Designing a minibinder for a Rhodobacterales rhodanese domain protein

Our target is a rhodanese domain-containing protein from Rhodobacterales. The site is largely helical, combining a hydrophobic stretch near the N-terminus with aromatic and charged side chains from further along the chain.

The target sequence is: MTFTRRHIMALLAAVPFQSLATQSTAQSSDIWSATDSYAALSKGDIRMLDIRTPPEWAETGVAKGAWPVNLHDRSFGKRLFAAQELAQGRPVALICATGGRTGGVLGYLRQSAFAGFIDVSEGMMGSPAGPGWLKLGLPIVPAAEALAALPDVLRA

We start from this 70-residue minibinder with three helices: KKPKAKKNGNYSPKEIFEEVMEEAEYLYNEGFEDEEEIMEELYEYLKEVYDDEEEALNLLKLFYYFLFGP

Predicted complex (target, then binder):
Amino acid sequence: MTFTRRHIMALLAAVPFQSLATQSTAQSSDIWSATDSYAALSKGDIRMLDIRTPPEWAETGVAKGAWPVNLHDRSFGKRLFAAQELAQGRPVALICATGGRTGGVLGYLRQSAFAGFIDVSEGMMGSPAGPGWLKLGLPIVPAAEALAALPDVLRA
Amino acid sequence: KKPKAKKNGNYSPKEIFEEVMEEAEYLYNEGFEDEEEIMEELYEYLKEVYDDEEEALNLLKLFYYFLFGP
Repeated sequence: MTFTRRHIMALLAAVPFQSLATQSTAQSSDIWSATDSYAALSKGDIRMLDIRTPPEWAETGVAKGAWPVNLHDRSFGKRLFAAQELAQGRPVALICATGGRTGGVLGYLRQSAFAGFIDVSEGMMGSPAGPGWLKLGLPIVPAAEALAALPDVLRA
Repeated sequence: KKPKAKKNGNYSPKEIFEEVMEEAEYLYNEGFEDEEEIMEELYEYLKEVYDDEEEALNLLKLFYYFLFGP
């Protein structure tokens, strides 16, 4: 059976991402607070990606212990799964500015049955889920320090 | 080398993702810059990997998001 370009785009539009993401967000086991995420990260029980952009990292710093991996990089997916492999069975938490980007990524991952990821839905700057990493006073490091600590397999 | 995914789960999500991203990069370098053309080729590739069309479509949406999303 042969699909035309219009058929593929129609198939993409026929399954709304929002509906699947809404169902998935009811599961609290993969949505963590910033405080719980930092506690686990500092113990070495999880790994964390800061999926914001380089200007955002420069402006605020990066969550201490997180790997800065830009969502808008074409290699993001490859780096995401490499991070999961580096995590060696530990969950990989994702944090962005206000939870929008991580909610989107996690929605598609759940829909595709990729497990092992956590949404830090408060973000760095806060969201309806809570005040966020920065307002909670959780530790940060300068962007240059976080980038210097980035494993080679996660570099662009 | 074209992996064929079977229900026994011999391929990791990372291996499947890498295969799809290599195909997408190949198409882009060959001059397929039209999103629809790239996605059509990726869909045909995913159908060779997954027996279940719904699983193939879900993965296609994930790759669309990673390639052309925010």

All structures here are predicted, and every binding outcome is computed from them rather than measured. Each mutant is made from, and compared with, the best design so far, which we call the baseline. Changes are always in the binder.

What happens if we make K14→T, F17→A and N58→A together? The set is predicted to be neutral, so the baseline stands. T14 replaces a salt bridge to target E85 with hydrogen bonds to E85 and the F81 backbone. A17 keeps target F81 but loses G77, and A58 lets go of target Q111. Gains and losses may simply cancel.

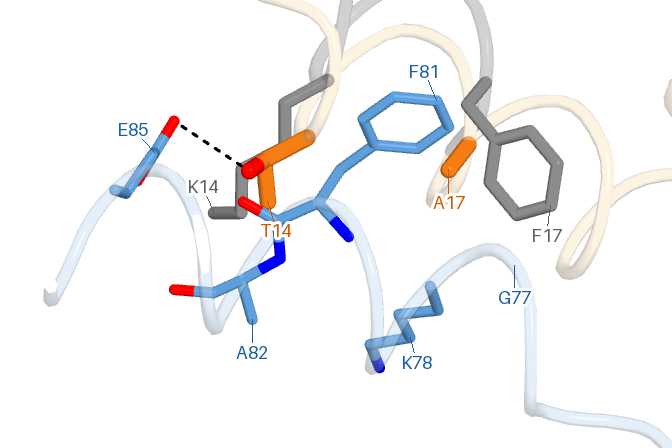
K14→T and F17→A beside target G77, F81 and E85, with old side chains in gray, new ones in orange and target residues in blue. These views use one predicted model apiece and draw its polar contacts as dashes; the description keeps to bonds found in a majority of the models.

How about N58→V with L60→I? This mutant is predicted to bind more weakly, and it cannot be placed reliably on the target. In the baseline, N58 hydrogen-bonds to target Q111 and L60 rests against target L12. Valine has no polar side-chain group, and both newcomers are beta-branched, which helices tend to dislike, so either could be responsible.

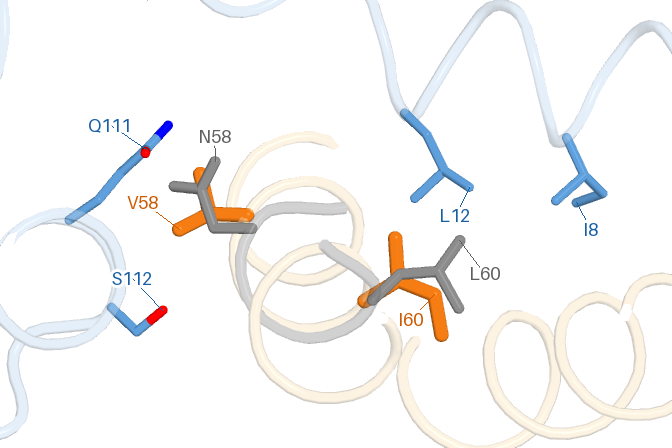
N58→V and L60→I with target I8, L12, Q111 and S112.

What do you expect from L62→E and L67→A? The calculation disfavors them and leaves the binding arrangement uncertain. L62 lies against target Y108, L109 and F114, whereas L67 only grazes target R74. Burying a carboxylate among hydrophobic groups is a plausible cost, though the alanine may contribute too.

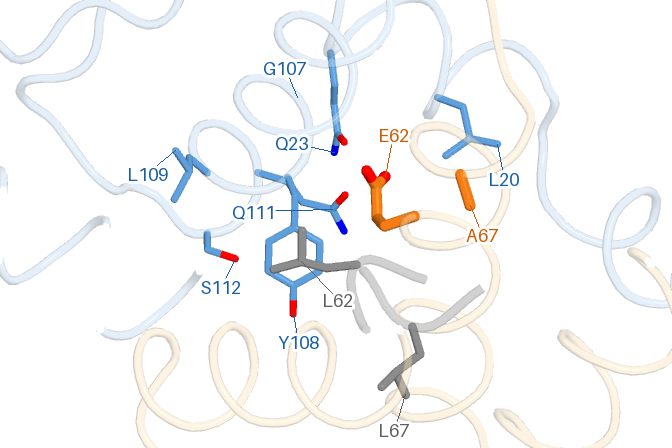
L62→E and L67→A, with target Y108, L109 and S112 among the residues drawn.

Suppose we pair P13→K with F17→A in the first helix? The mutant is predicted to bind more tightly and becomes the baseline. K13 keeps proline's contact with target F114 and adds a hydrogen bond to the S112 backbone. A17 now meets target F81 and F114, while binder M21 and Y28 reach target G77 and R74, respectively. The helix may be settling closer, offsetting a lost salt bridge from binder E37 to target R5, but we cannot credit either change alone.

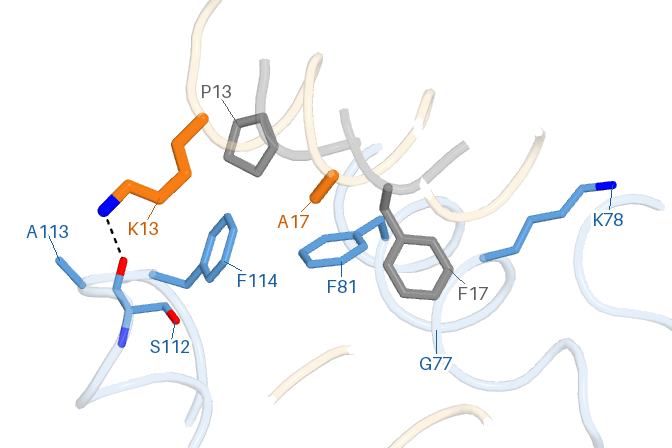
P13→K and F17→A near target G77, F81, S112 and F114.

Where do M39→E and L62→F take us? They are predicted to be strongly deleterious. No dependable complex emerges, so we reason from the baseline, where M39 brushes target I8. Glutamate would put charge by that hydrophobic side chain, and phenylalanine might crowd the space around target Y108.

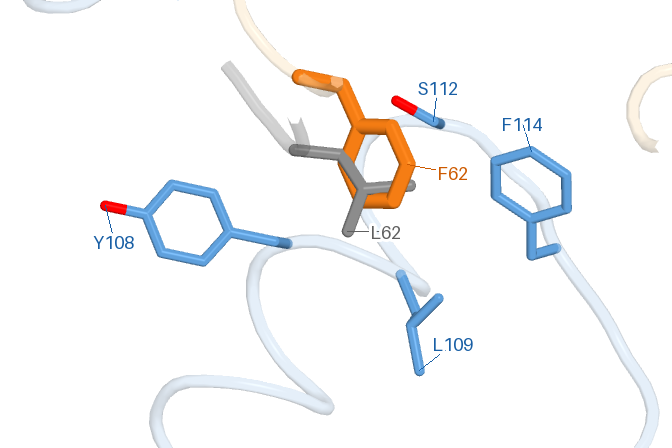
L62→F among target Y108, L109, S112 and F114.

What does L57→I do on its own? It is predicted to be neutral, and we keep leucine. Both isomers sit against target L11, suggesting that this contact tolerates a shift in branching.

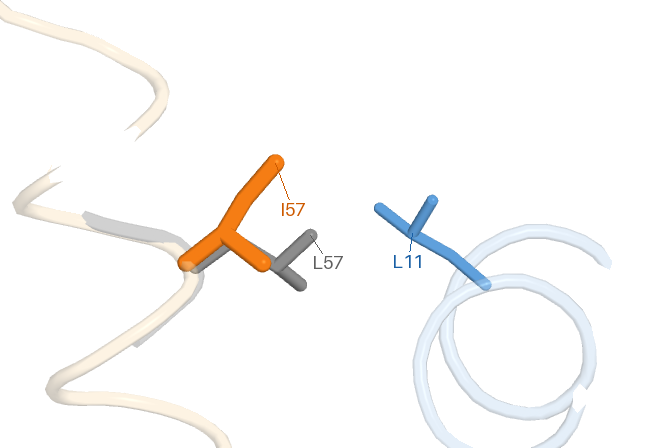
L57→I next to target L11.

Now, what of E25→K, E37→Q and L60→N? Predicted binding is much weaker, with no trustworthy placement of the binder. E25 forms a salt bridge with target K78, which lysine could turn into repulsion. E37 has no steady partner, and L60 only skims target I8, although a polar asparagine there might disturb the binder's own core.

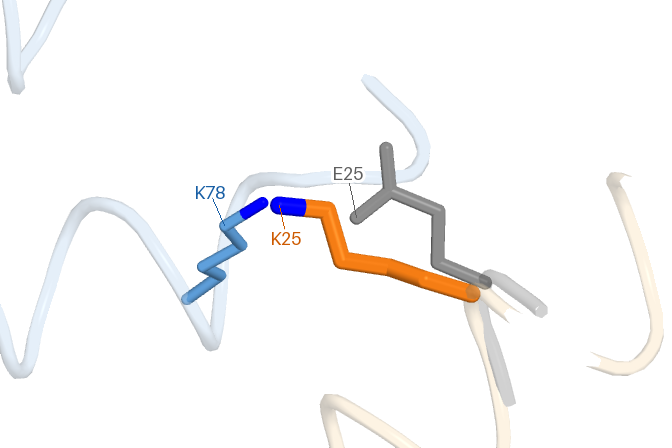
E25→K beside target K78, with the mutant laid onto the baseline's pose.

How does E36→A fare alongside F66→H? The calculation strongly disfavors the pair and cannot settle on a complex. E36 touches target R5, while F66 nestles against target F76, G77 and L80. Histidine keeps a ring, but it is probably too polar for that patch; the alanine's share remains unknown.

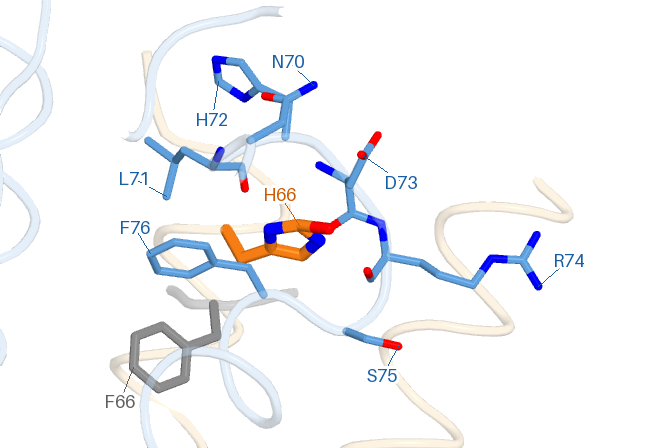
F66→H with the target stretch from N70 to F76.

And if we introduce two lysines, A17→K and L67→K? This mutant is predicted to bind far more weakly, and its position is unresolved. A17 sits against target F81 and F114, where a long, charged side chain may fit poorly. K67 could also be repelled by nearby target R74.

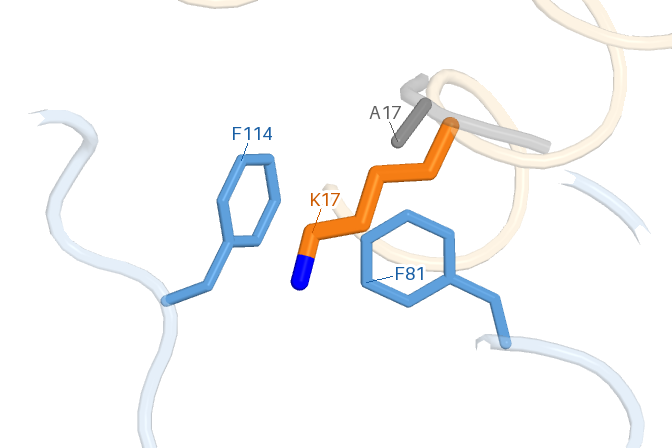
A17→K beside target F81 and F114.

What would you guess for F68→R? It is predicted to be deleterious. Neither residue holds a steady contact with the target. Elsewhere, binder P70 picks up target H72 and binder E40 loses target T4, but these contacts do not really explain the result.

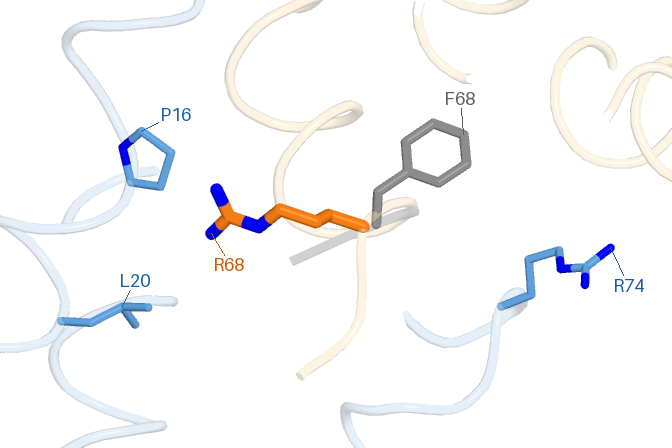
F68→R with target P16, L20 and R74.

What about D34→F together with F68→Y? This pair is also disfavored by the calculation. Neither position engages the target consistently, before or after, and binder F66 even gains target F81. Again, the interface offers no clear reason.

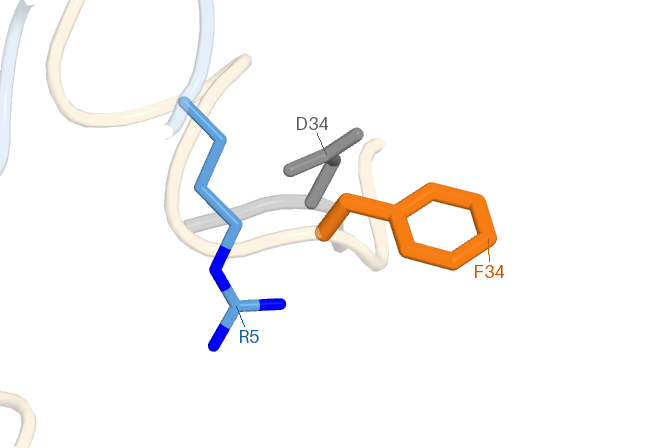
D34→F with target R5.

How does the larger ring of Y64→W behave? Predicted binding is about the same, so tyrosine stays. The ring trades target L12 for M9, one hydrophobic partner for another, which may be an even exchange.

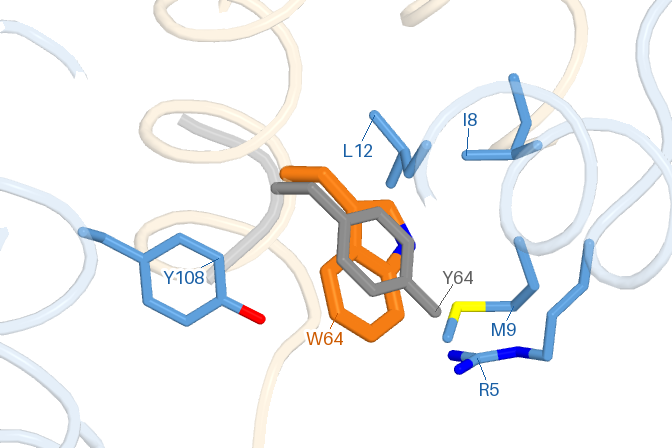
Y64→W near target I8, M9 and L12.

What follows from F66→I alone? The mutant is predicted to bind more weakly, and no reliable arrangement is found. Isoleucine is hydrophobic, yet it lacks the broad face that phenylalanine presents to target F76, G77 and L80. Taken with the histidine mutant, this suggests that both shape and nonpolar character matter here.

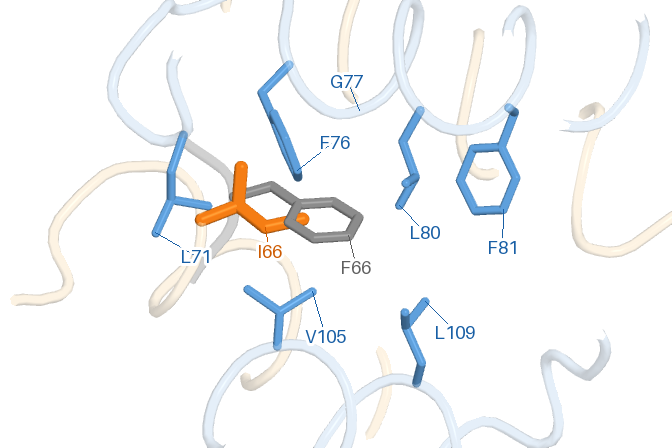
F66→I among target F76, G77, L80 and F81.

What if we remove a hydroxyl, with Y28→F? The calculation favors this change, and it joins the baseline. Either ring lies against target R74, but binder K61 gains a hydrogen bond to the backbone of target L12, and binder F66 reaches target F81. The benefit may come from a subtle reseating of the whole binder.

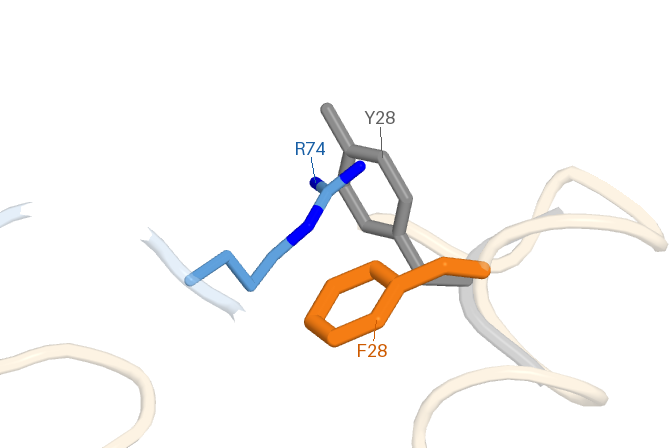
Y28→F beside target R74.

How do K14→E, F28→K and K61→R work out? Together they are predicted to be strongly deleterious, and the binder shifts. E14 loses the salt bridge to target E85 and the contact with F81, touching A82 instead. K28 leaves target R74, while R61 loses target Y108 and the hydrogen bonds to the L12 and V15 backbone. Repulsion between like charges could explain the first two losses.

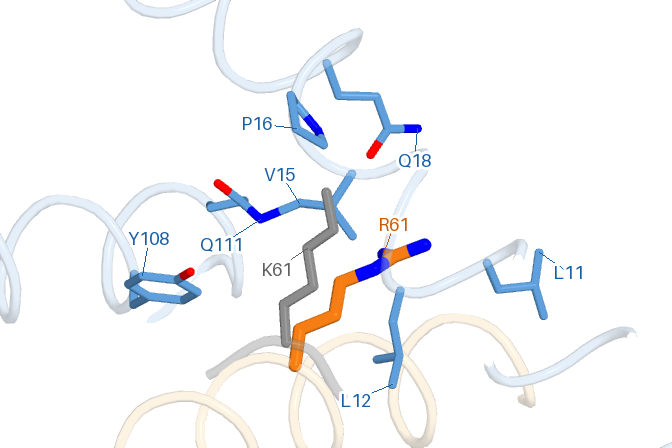
K61→R with target L12, V15 and Y108.

What happens when F28→K comes with D34→F? Much weaker binding is predicted, without a credible complex to inspect. Lysine replaces a ring against target R74 with a like charge, a reasonable suspect. However, each change has already appeared in a disfavored mutant, and neither has been tried alone.

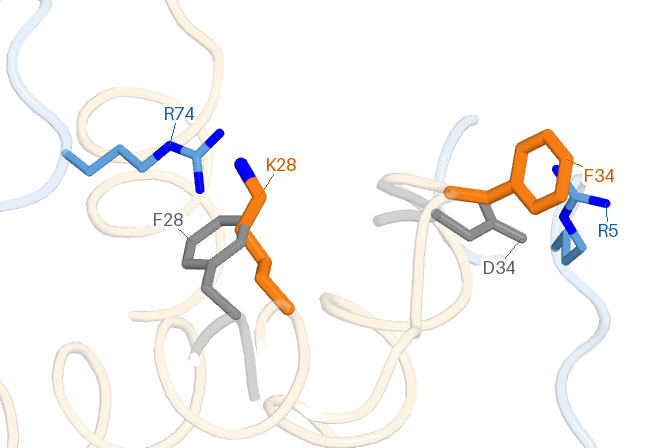
F28→K and D34→F with target R5 and R74.

What is your guess for K14→T, E18→I and L62→T? This mutant is predicted to bind much more tightly, and all three changes carry forward. T14 gives up the salt bridge to target E85 but hydrogen-bonds to Q84. I18 removes a negative charge near target E85 and lies against both it and F81. T62 leaves target L109 and F114 but hydrogen-bonds to S112 and the Y108 backbone.

Relief of repulsion and added packing may both help, though we cannot divide the credit. Notice that position 62 accepts a small polar residue, whereas glutamate and phenylalanine each appeared in disfavored mutants.

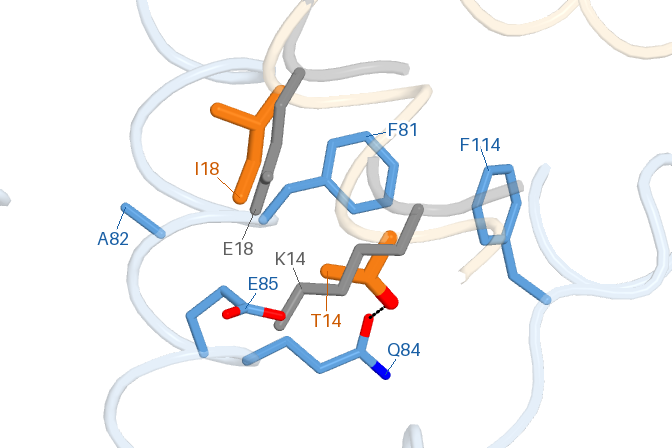
K14→T and E18→I near target F81, Q84 and E85.

Where does K13→E with K61→R leave us? The calculation strongly disfavors it. E13 still touches target F114 but loses the hydrogen bond to the S112 backbone, as we might expect, since glutamate cannot donate to a carbonyl. R61 loses its hold on target V15 and Y108. Arginine has now twice failed to reproduce lysine's backbone hydrogen bonding, hinting that geometry matters as well as charge.

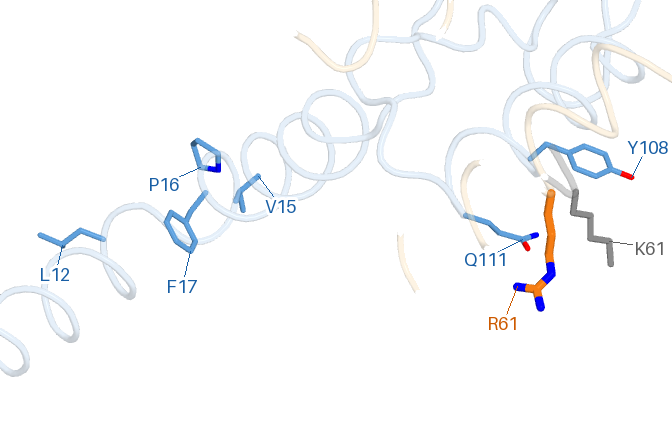
K61→R near target L12, V15, F17 and Y108.

What do two methionines, E25→M and N58→M, bring? They are predicted to be beneficial and enter the baseline. M25 exchanges the salt bridge to target K78 for packing against H72, D73 and R74. M58 gives up backbone hydrogen bonds to target Q111 and S112 and meets V15 and L20. The binder shifts, so that K13 bonds to the backbone of target A113 instead of S112, and T14 leaves target Q84. Flexible nonpolar side chains may suit this new seating.

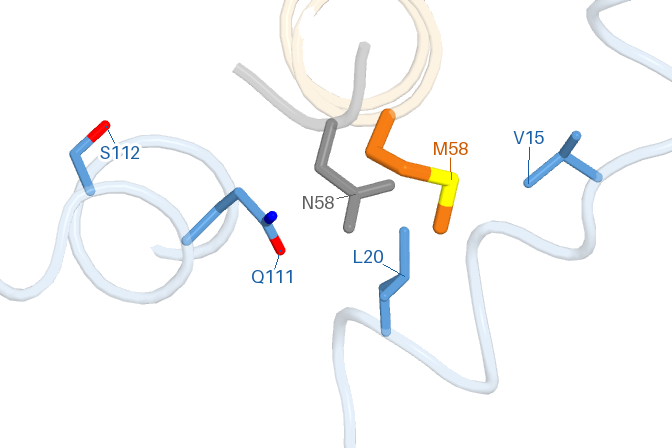
N58→M with target V15, L20, Q111 and S112.

That mutant is the best design overall, predicted to bind much more tightly than the start, with a confidently modelled interface. It carries P13→K, K14→T, F17→A, E18→I, E25→M, Y28→F, N58→M and L62→T.

Its sequence is: KKPKAKKNGNYSKTEIAIEVMEEAMYLFNEGFEDEEEIMEELYEYLKEVYDDEEEALMLLKTFYYFLFGP

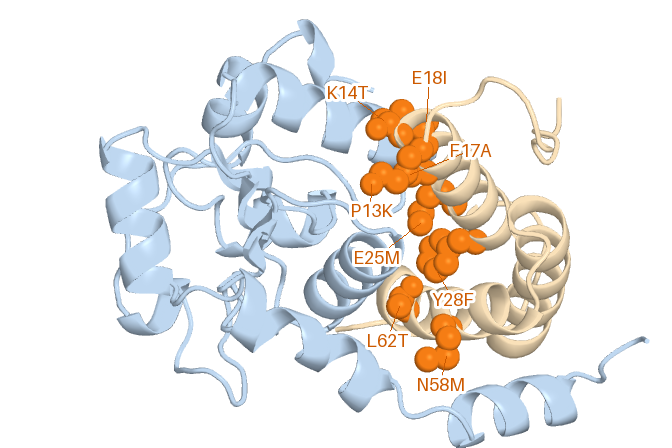
The whole final complex, with the target in pale blue, the binder in pale orange and side chains that differ from the start as orange spheres.

So what does this target want from a binder? Along the first helix, the predictions favor a mostly uncharged face: compact T14 and A17, with hydrophobic I18, around target F81, then M21 by target F76 and G77, and M25 and F28 at the target's H72 to R74 loop. At one end, binder K13 offers a hydrogen bond donor to the target backbone.

On the third helix, they favor nonpolar residues at 57, 58 and 60 against target L11, L12, V15 and L20, lysine at 61 for the L12 and V15 backbone, a small threonine at 62 beside target Y108, and phenylalanine at 66 against target F76. The second helix adds acidic residues near target R5. Single changes support phenylalanine at 28 and 66 and show some freedom at 57 and 64; the other interface preferences are inferred from contacts and combined changes.

The predictions argue against charges in hydrophobic patches, like charges facing target R74, K78 or E85, and arginine in place of binder K61. They also favor keeping binder F68, a reminder that a residue with no steady target contact is not necessarily free to change.